Scientist: The target is the Roadblock/LAMTOR2 domain-containing protein from Thermoplasmata, possibly one domain of a longer chain.
Target sequence: MREDTYKKILSDLEAEADIEGSCIVSRDGILIYSNMKDIHAEAFAAMLATLLSSAEVAMDEIKAGVPKKVVVDGKNRKIVVIGAGANALLASVTHGDADDIYEAMKAAARKIDKTLCEKK
Starting binder, the first parent sequence: SPFYGYESFDDQIKVIMRNLVELMKRARAKGDTSEFEALRAFYEFLKRQHPGVDTTELDRELAQ

Modelled complex:
């Protein structure tokens, strides 16, 4: 099942890096899979899709290409969002430095993209 | 493409708002008031921030 694959990708990501929770969201704001707890997961997914889309528009305005990552640096935690191919995004919550989890997130995002594209 | 198959940012926002309406309908049907209110709050936020997006049909669907 694709859900089992997403669960494994996020479980492996969270074991490899200092990540409190992670989720996979379609670029149209639909939750694909989430390990995040104590949130309104579907509303949050829509928020993340909007966040990434706005960042992409901003980077396009300054002709700086596709964003590498979007970081929201808040009280004691950060949200880190990256694209996962043309159809999805990956988001993580961390207590640490966004740069310290970026490579692990990119590897997971490639696996997510591959999983989404398998029937194409 | 910065819009991933959409013709504009507003077009992508409208699709997200469409999906929020469907999620609100599902949350209402399940009696999940907490999720419904979170979805509605974000839908209303997007409507205020994107006045160029025509939400007439979406608003009508929610009133049903």
């Amino acid at each position: 099942m694709r859900e089992d694959t997403y669960k494994k990708i996020l479980s492996d990501l969270e074991a490899e890096a200092d990540i409190e929770g992670s989720c996979i969201v379609s670029r149209d704001g639909i939750l694909i899979y989430s390990n995040m707890k104590d949130i309104h997961a579907e509303a949050f997914a829509a928020m993340l899709a909007t966040l990434l889309s706005s960042a992409e528009v901003a980077m396009d305005e300054i002709k700086a290409g596709v964003p590498k990552k979007v970081v929201v640096d808040g009280k004691n935690r950060k949200i880190v969002v990256i694209g996962a191919g043309a159809n999805a995004l990956l988001a993580s919550v961390t207590h640490g430095d966004a740069d310290d989890i970026y490579e692990a997130m990119k590897a997971a995002a490639r696996k997510i993209d591959k999983t989404l594209c398998e029937k194409k | 493409s910065p819009f991933y198959g959409y013709e504009s940012f507003d077009d992508q926002i409208k699709v997200i708002m469409r999906n929020l309406v469907e999620l609100m309908k599902r949350a209402r049907a399940k009696g999940d008031t907490s999720e419904f209110e979170a979805l509605r709050a974000f839908y209303e936020f997007l409507k205020r921030q994107h006045p160029g997006v025509d939400t007439t049909e979406l608003d009508r669907e929610l009133a049903q």
Structures and outcomes alike are computed: each verdict is a model's opinion of the interface, not a laboratory measurement. The first candidate carries V15T + E35N. V15 is on the binder's helix 1, E35 on its helix 2. What happens?

Colleague: Computed binding goes up, so this becomes the parent sequence. E35 rests on the target's H40 and hydrogen-bonds to the backbone of E42 and A43, but its negative charge also sits near that of E42. N35 only grazes H40. Losing the like-charge clash may outweigh the lost hydrogen bonds. Residue 15 merely brushes the target's D28 before and after, though its share in the gain can't be separated.

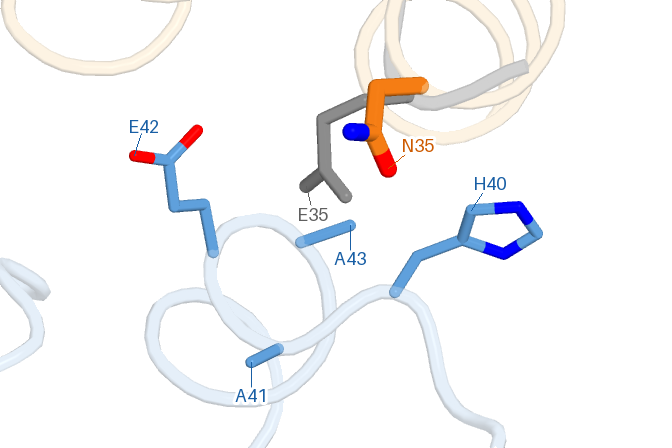
E35N on the binder, with the old side chain in gray, the new one in orange and target residues H40, A41, E42 and A43 in blue. Only one of the repeated predictions is pictured each time, with dashes for its possible hydrogen bonds; the text counts only contacts that most of the models share.

Scientist: Next is F3M + E22I. F3 is in the loop before helix 1, and E22 is on helix 1. How does this pair fare?

Colleague: It sends computed binding up again, and both substitutions are carried forward. The contacts don't say why. F3 has only a light touch on the target's V57, and M3 has no lasting contact. Residue 22 doesn't meet the target in either form. The benefit may lie in something the contacts don't show, and neither substitution can claim it alone.

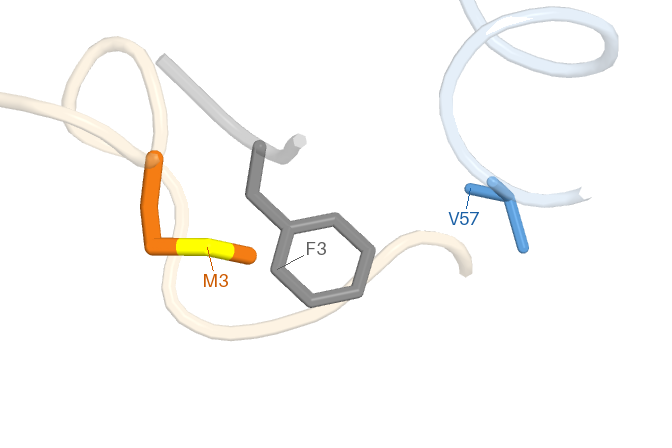
F3M on the binder, beside target residue V57.

Scientist: The following candidate has T15K + S34L. T15 lies near the target's D28, and S34 is at the start of helix 2, by the target's H40. Does a positive charge or a larger greasy side chain help?

Colleague: Computed binding goes down, and the parent sequence stays. S34 hydrogen-bonds to H40; L34 can't, and just skims it. K15 gets no closer to D28 than T15 does, despite the opposite charge. The binder's Y4 also loses its contacts with the target's R27 and A86 and its hydrogen bond to E56. Losing a polar partner for H40 is a plausible part of the cost, but the two substitutions came together.

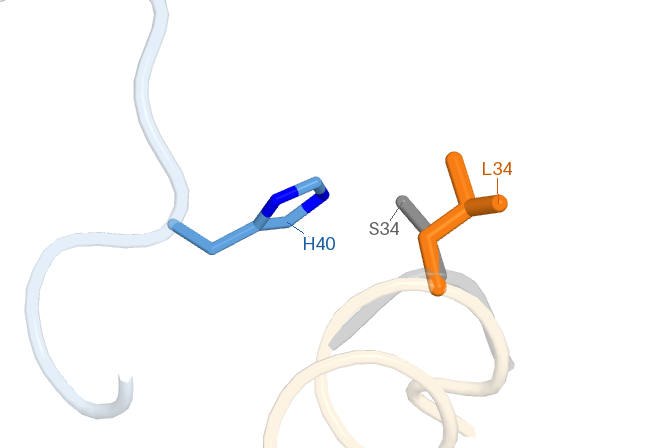
S34L on the binder, beside target residue H40.

Scientist: Now F9Y + Q12W, both on helix 1. F9 sits against the target's S53, S54 and V57, while Q12 hydrogen-bonds to S53 and to the backbone of R27. What do the larger polar ring and the tryptophan do?

Colleague: Down goes computed binding, and neither is kept. On paper little is lost: Y9 holds all three neighbors and adds a hydrogen bond to S54, while W12 keeps its bond to the R27 backbone and swaps the one to S53 for a surface contact. So the contacts don't explain the drop. An extra hydrogen bond evidently doesn't guarantee a better prediction.

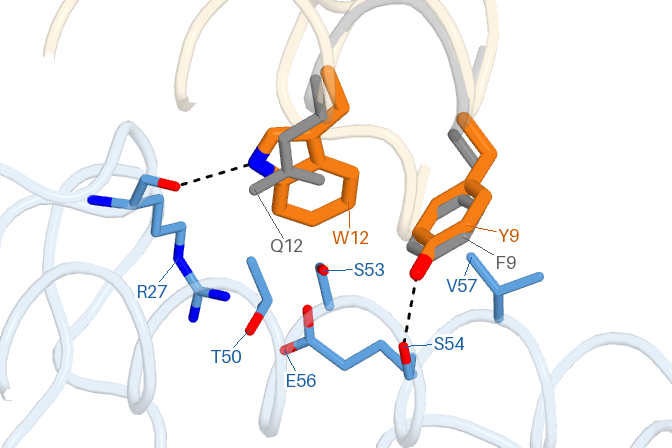
F9Y and Q12W on the binder, near target residues R27, T50, S53, S54, E56 and V57.

Scientist: Positions 15 and 34 come up again, as T15I + S34A. What does a small side chain do at 34?

Colleague: Computed binding goes down by a large margin, and the parent sequence is unchanged. A34 has no polar group to offer H40, so the hydrogen bond disappears and only a faint touch is left. I15 grazes D28 much as T15 does. Both candidates that remove S34 lose this bond and fall, which fits a need for polarity there, but T15 changes in both as well.

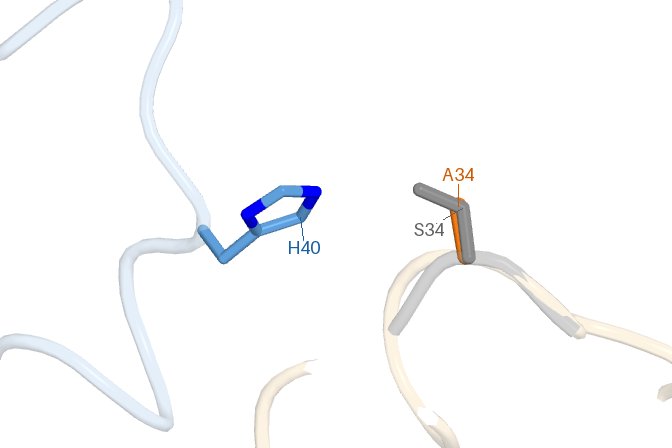
S34A on the binder, beside target residue H40.

Scientist: Y4R + Y6V is next, near the start of the binder. Y4 touches the target's R27, E56 and A86 and hydrogen-bonds to E56. Y6 lightly touches R27 and D28. Is arginine a fair replacement?

Colleague: Computed binding holds about level, so the pair isn't adopted. R4 forms a salt bridge with E56, but its positive charge also lies close to that of R27. V6 has no steady contact, and the binder's Q12 loses its hydrogen bond to S53. Attraction to E56 and repulsion from R27 may roughly cancel.

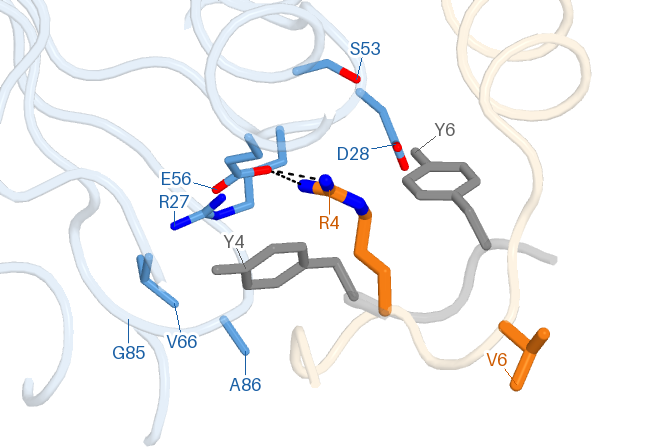
Y4R and Y6V on the binder, near target residues R27, D28, S53, E56, V66, G85 and A86.

Scientist: Then comes Y6N + L23Y. L23 is on helix 1 and leans on the target's E42. What does tyrosine do in its place?

Colleague: Computed binding goes up, and the parent sequence now carries N6 and Y23. Y23 still covers E42, reaches I30 as well, and hydrogen-bonds to the backbone of L31. N6 makes no steady contact. Y4 loses its hold on R27 and E56, so the gain comes despite losses elsewhere. An aromatic ring with a polar hydroxyl plausibly suits this mixed patch, though Y6N came along with it.

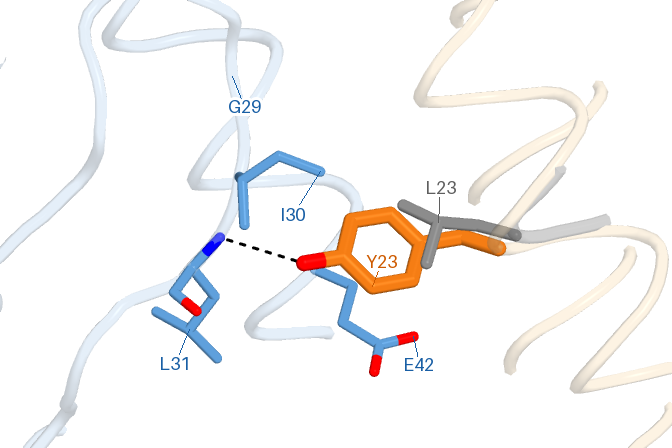
L23Y on the binder, near target residues G29, I30, L31 and E42.

Scientist: With Y23 in the parent sequence, the next candidate is Q12N + Y23M. Can a flexible, greasy side chain stand in for the tyrosine?

Colleague: The model marks computed binding sharply down. M23 still touches E42 but loses I30 and the hydrogen bond to the L31 backbone. N12, shorter than Q12, bonds to S53 in place of the R27 backbone. Two backbone hydrogen bonds vanish together, which may explain the size of the fall, but not which loss matters more.

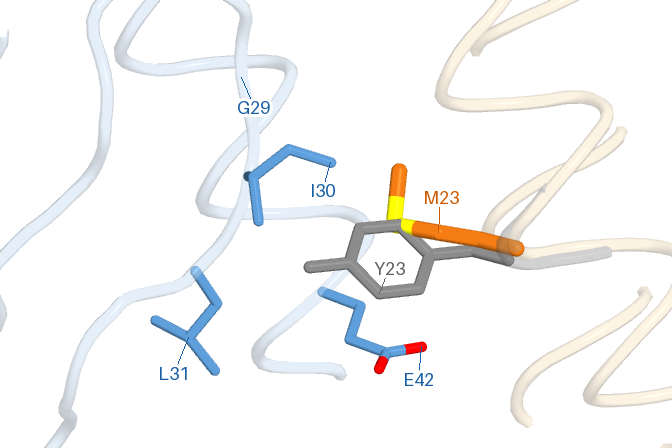
Y23M on the binder, near target residues G29, I30, L31 and E42.

Scientist: What about Y4F + I16F? Y4 now rests against the target's D60, and I16 sits on helix 1 against D28, A46, A49 and T50.

Colleague: Computed binding goes down, and the parent sequence stays. F16 keeps D28, A49 and T50 and picks up S53, but loses A46. F4 leaves D60 and only skims V57. The bulkier ring at 16 may fit less well beside the small alanines, though the change at 4 could also contribute.

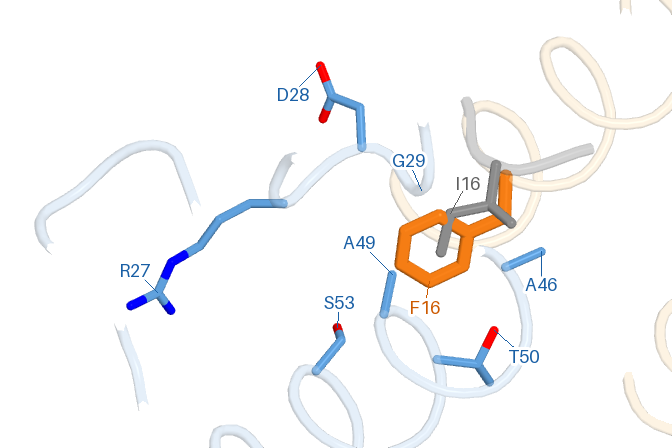
I16F on the binder, near target residues R27, D28, G29, A46, A49, T50 and S53.

Scientist: The next pair is F9S + A38M. A38 is on helix 2, against the target's H40. Does a longer side chain there make up for a small one at 9?

Colleague: It doesn't; computed binding goes down heavily. S9 has no steady contact, so S53, S54 and V57 lose their aromatic partner. M38 keeps H40 and adds A43, while Y4, Q12 and L46 of the binder gain contacts with E56, S53 and T50. None of that rescues the prediction. The lost greasy surface at 9 is a likely cause, but A38M isn't cleared.

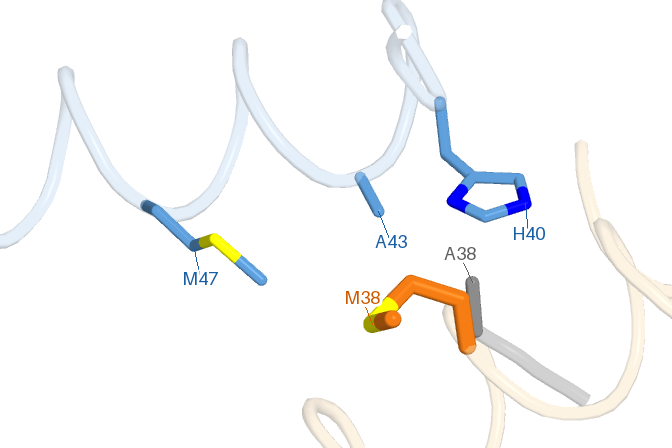
A38M on the binder, near target residues H40, A43 and M47.

Scientist: I13F + Y23L puts leucine back at 23 and a ring at 13, where isoleucine only brushes the target's T50. How does it do?

Colleague: Far worse: computed binding goes down steeply. F13 does settle on T50, and Q12 gains a hydrogen bond to S53. But L23 keeps only E42, losing I30 and the L31 backbone bond, while F9 lets go of S53 and I16 of A46. Leucine can't hydrogen-bond through its side chain, which may matter here, though F13 could be disturbing its neighbors too.

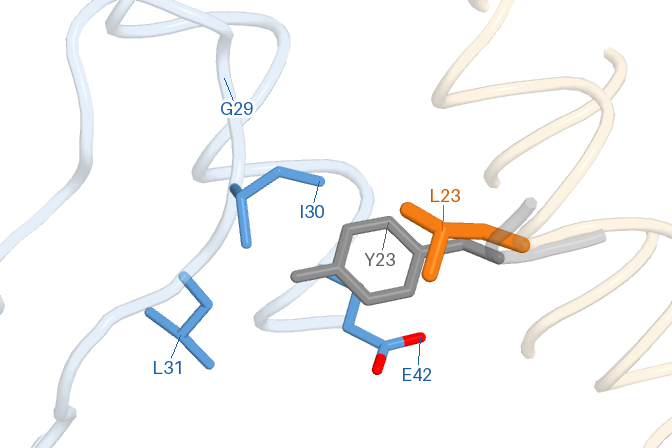
Y23L on the binder, near target residues G29, I30, L31 and E42.

Scientist: Consider N19G + F42L. N19 hydrogen-bonds to the backbone of the target's D28 and touches I30. F42, on helix 2, covers A46, M47 and T50. What if both shrink?

Colleague: Computed binding goes down greatly, and the model can't place the binder with any certainty, so there are no new contacts to trust. Glycine has no side chain to bond with and tends to loosen helices; leucine is smaller than phenylalanine and lacks its ring. Either could contribute, and the pair can't be untangled.

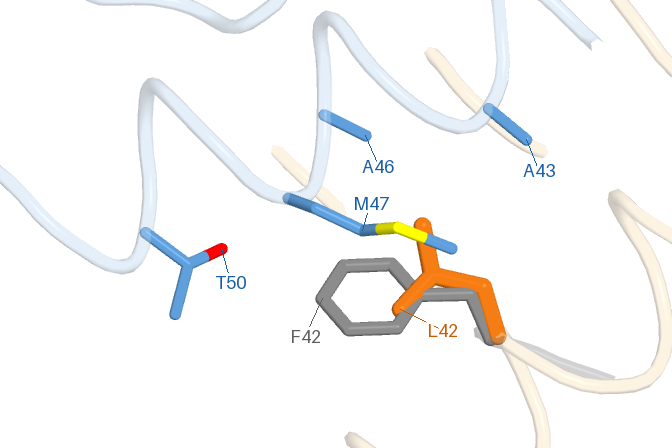
F42L on the binder, laid onto the earlier design's pose, near target residues A43, A46, M47 and T50.

Scientist: Now I16L + Y23G. Leucine is the same size as isoleucine but shaped differently, and glycine removes the side chain at 23. What follows?

Colleague: A large drop in computed binding, with the binder shifting on the target. G23 holds nothing steadily, and L16 only skims the residues that I16 presses against. Q12 loses the R27 backbone, and T15 loses D28. Since the whole pose moves, the weak contacts of L16 may be a result of the shift and not its cause.

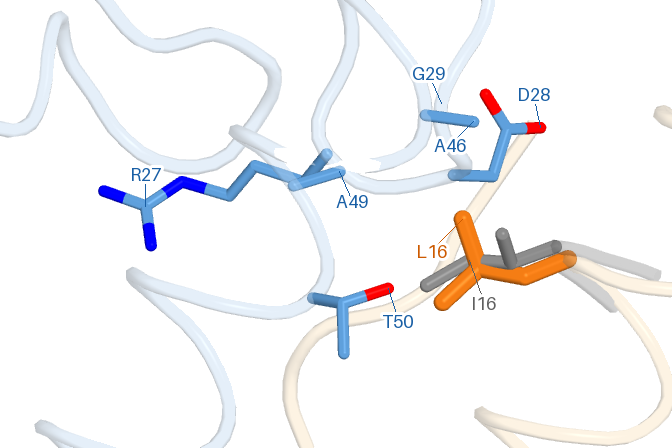
I16L on the binder, near target residues R27, D28, G29, A46, A49 and T50.

Scientist: Y23F + A38V keeps the ring at 23 and drops only its hydroxyl. Is the ring enough?

Colleague: Not in this pairing: computed binding goes down by a wide margin. F23 still covers I30 and E42, but the hydrogen bond to the L31 backbone is gone. V38 keeps H40 and adds A43, and Q12 and N35 gain contacts, while I16 loses T50. The missing hydroxyl is a reasonable suspect, with A38V as a possible accomplice.

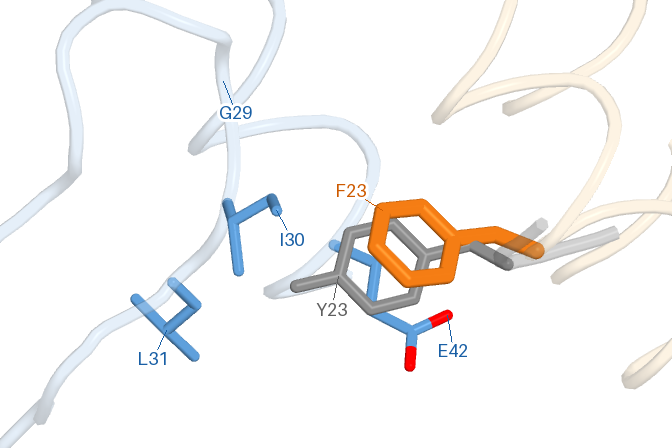
Y23F on the binder, near target residues G29, I30, L31 and E42.

Scientist: And D10E + Q12H? D10 has no steady contact with the target, while Q12 bonds to the R27 backbone.

Colleague: Computed binding barely changes, so the parent sequence is retained. H12 keeps the hydrogen bond to the R27 backbone and also leans on D28. E10 has the same charge as D10 and still meets nothing. Histidine can plausibly do glutamine's polar job here.

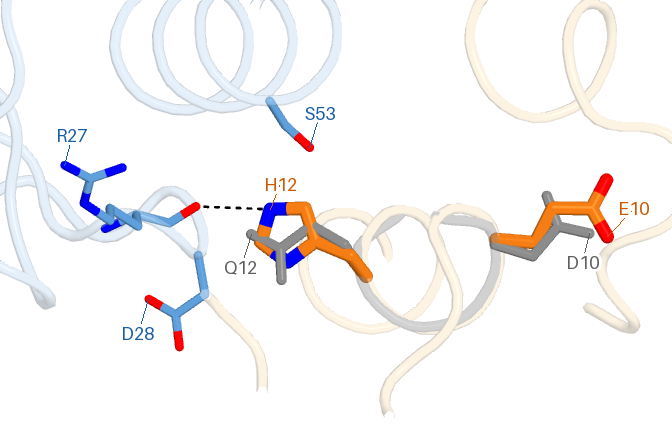
Q12H and D10E on the binder, near target residues R27, D28 and S53.

Scientist: Next, F9R + Y23S. Can arginine use the two serines beside position 9?

Colleague: It does, yet computed binding goes down severely. R9 hydrogen-bonds to S53 and S54 but loses V57, a greasy neighbor poorly matched to a charge. S23 only grazes E42. Q12 trades the R27 backbone for S53, and I16 loses A46. Both substitutions remove aromatic surface, so the blame is shared.

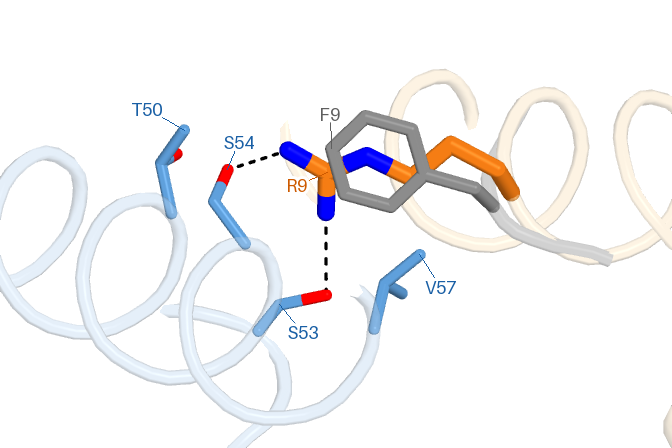
F9R on the binder, near target residues T50, S53, S54 and V57.

Scientist: Which sequence stands as the best overall?

Colleague: The parent sequence that took in Y6N + L23Y. It holds F3M, Y6N, V15T, E22I, L23Y and E35N, and its computed binding is far above the start, with a confidently predicted interface.
Best design: SPMYGNESFDDQIKTIMRNLVIYMKRARAKGDTSNFEALRAFYEFLKRQHPGVDTTELDRELAQ

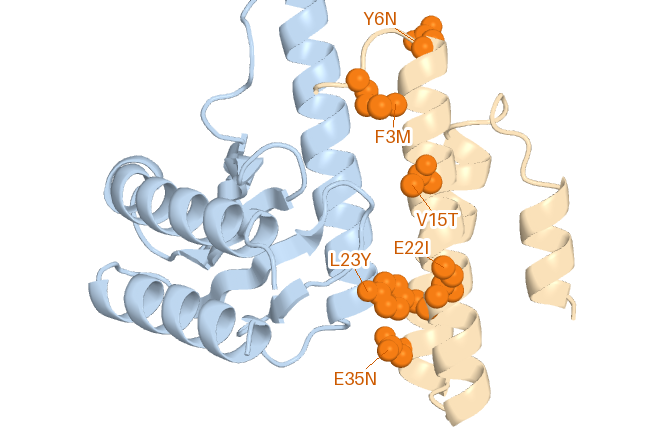
The whole final complex, with the target in pale blue, the binder in pale orange and the side chains that differ from the start as orange spheres.

Scientist: So what does this target want from a binder?

Colleague: The predictions favor two helices with a greasy core and polar groups at its edges. On helix 1, position 23 is the clearest case: they favor tyrosine, which covers I30 and E42 and bonds to the L31 backbone. Methionine, leucine, glycine, phenylalanine and serine all fall far, though each came with a partner.

Position 9 favors phenylalanine against S53, S54 and V57; serine and arginine fare much worse, tyrosine somewhat worse, again in pairs. Position 16 favors isoleucine over phenylalanine or leucine, with the same doubt. Position 12 wants a polar side chain that reaches the R27 backbone: glutamine or histidine.

On helix 2, keep S34 for its hydrogen bond to H40, and A38, since larger side chains there appear only in losing pairs. At 35, uncharged asparagine looks better than glutamate beside the acidic E42. N19 and F42 are best left alone, though only their joint loss was tested.

What to avoid is trading greasy surface at 9 for polar groups, putting negative charge near E42, or judging a substitution by its new contacts alone. Several candidates gain contacts and still drop.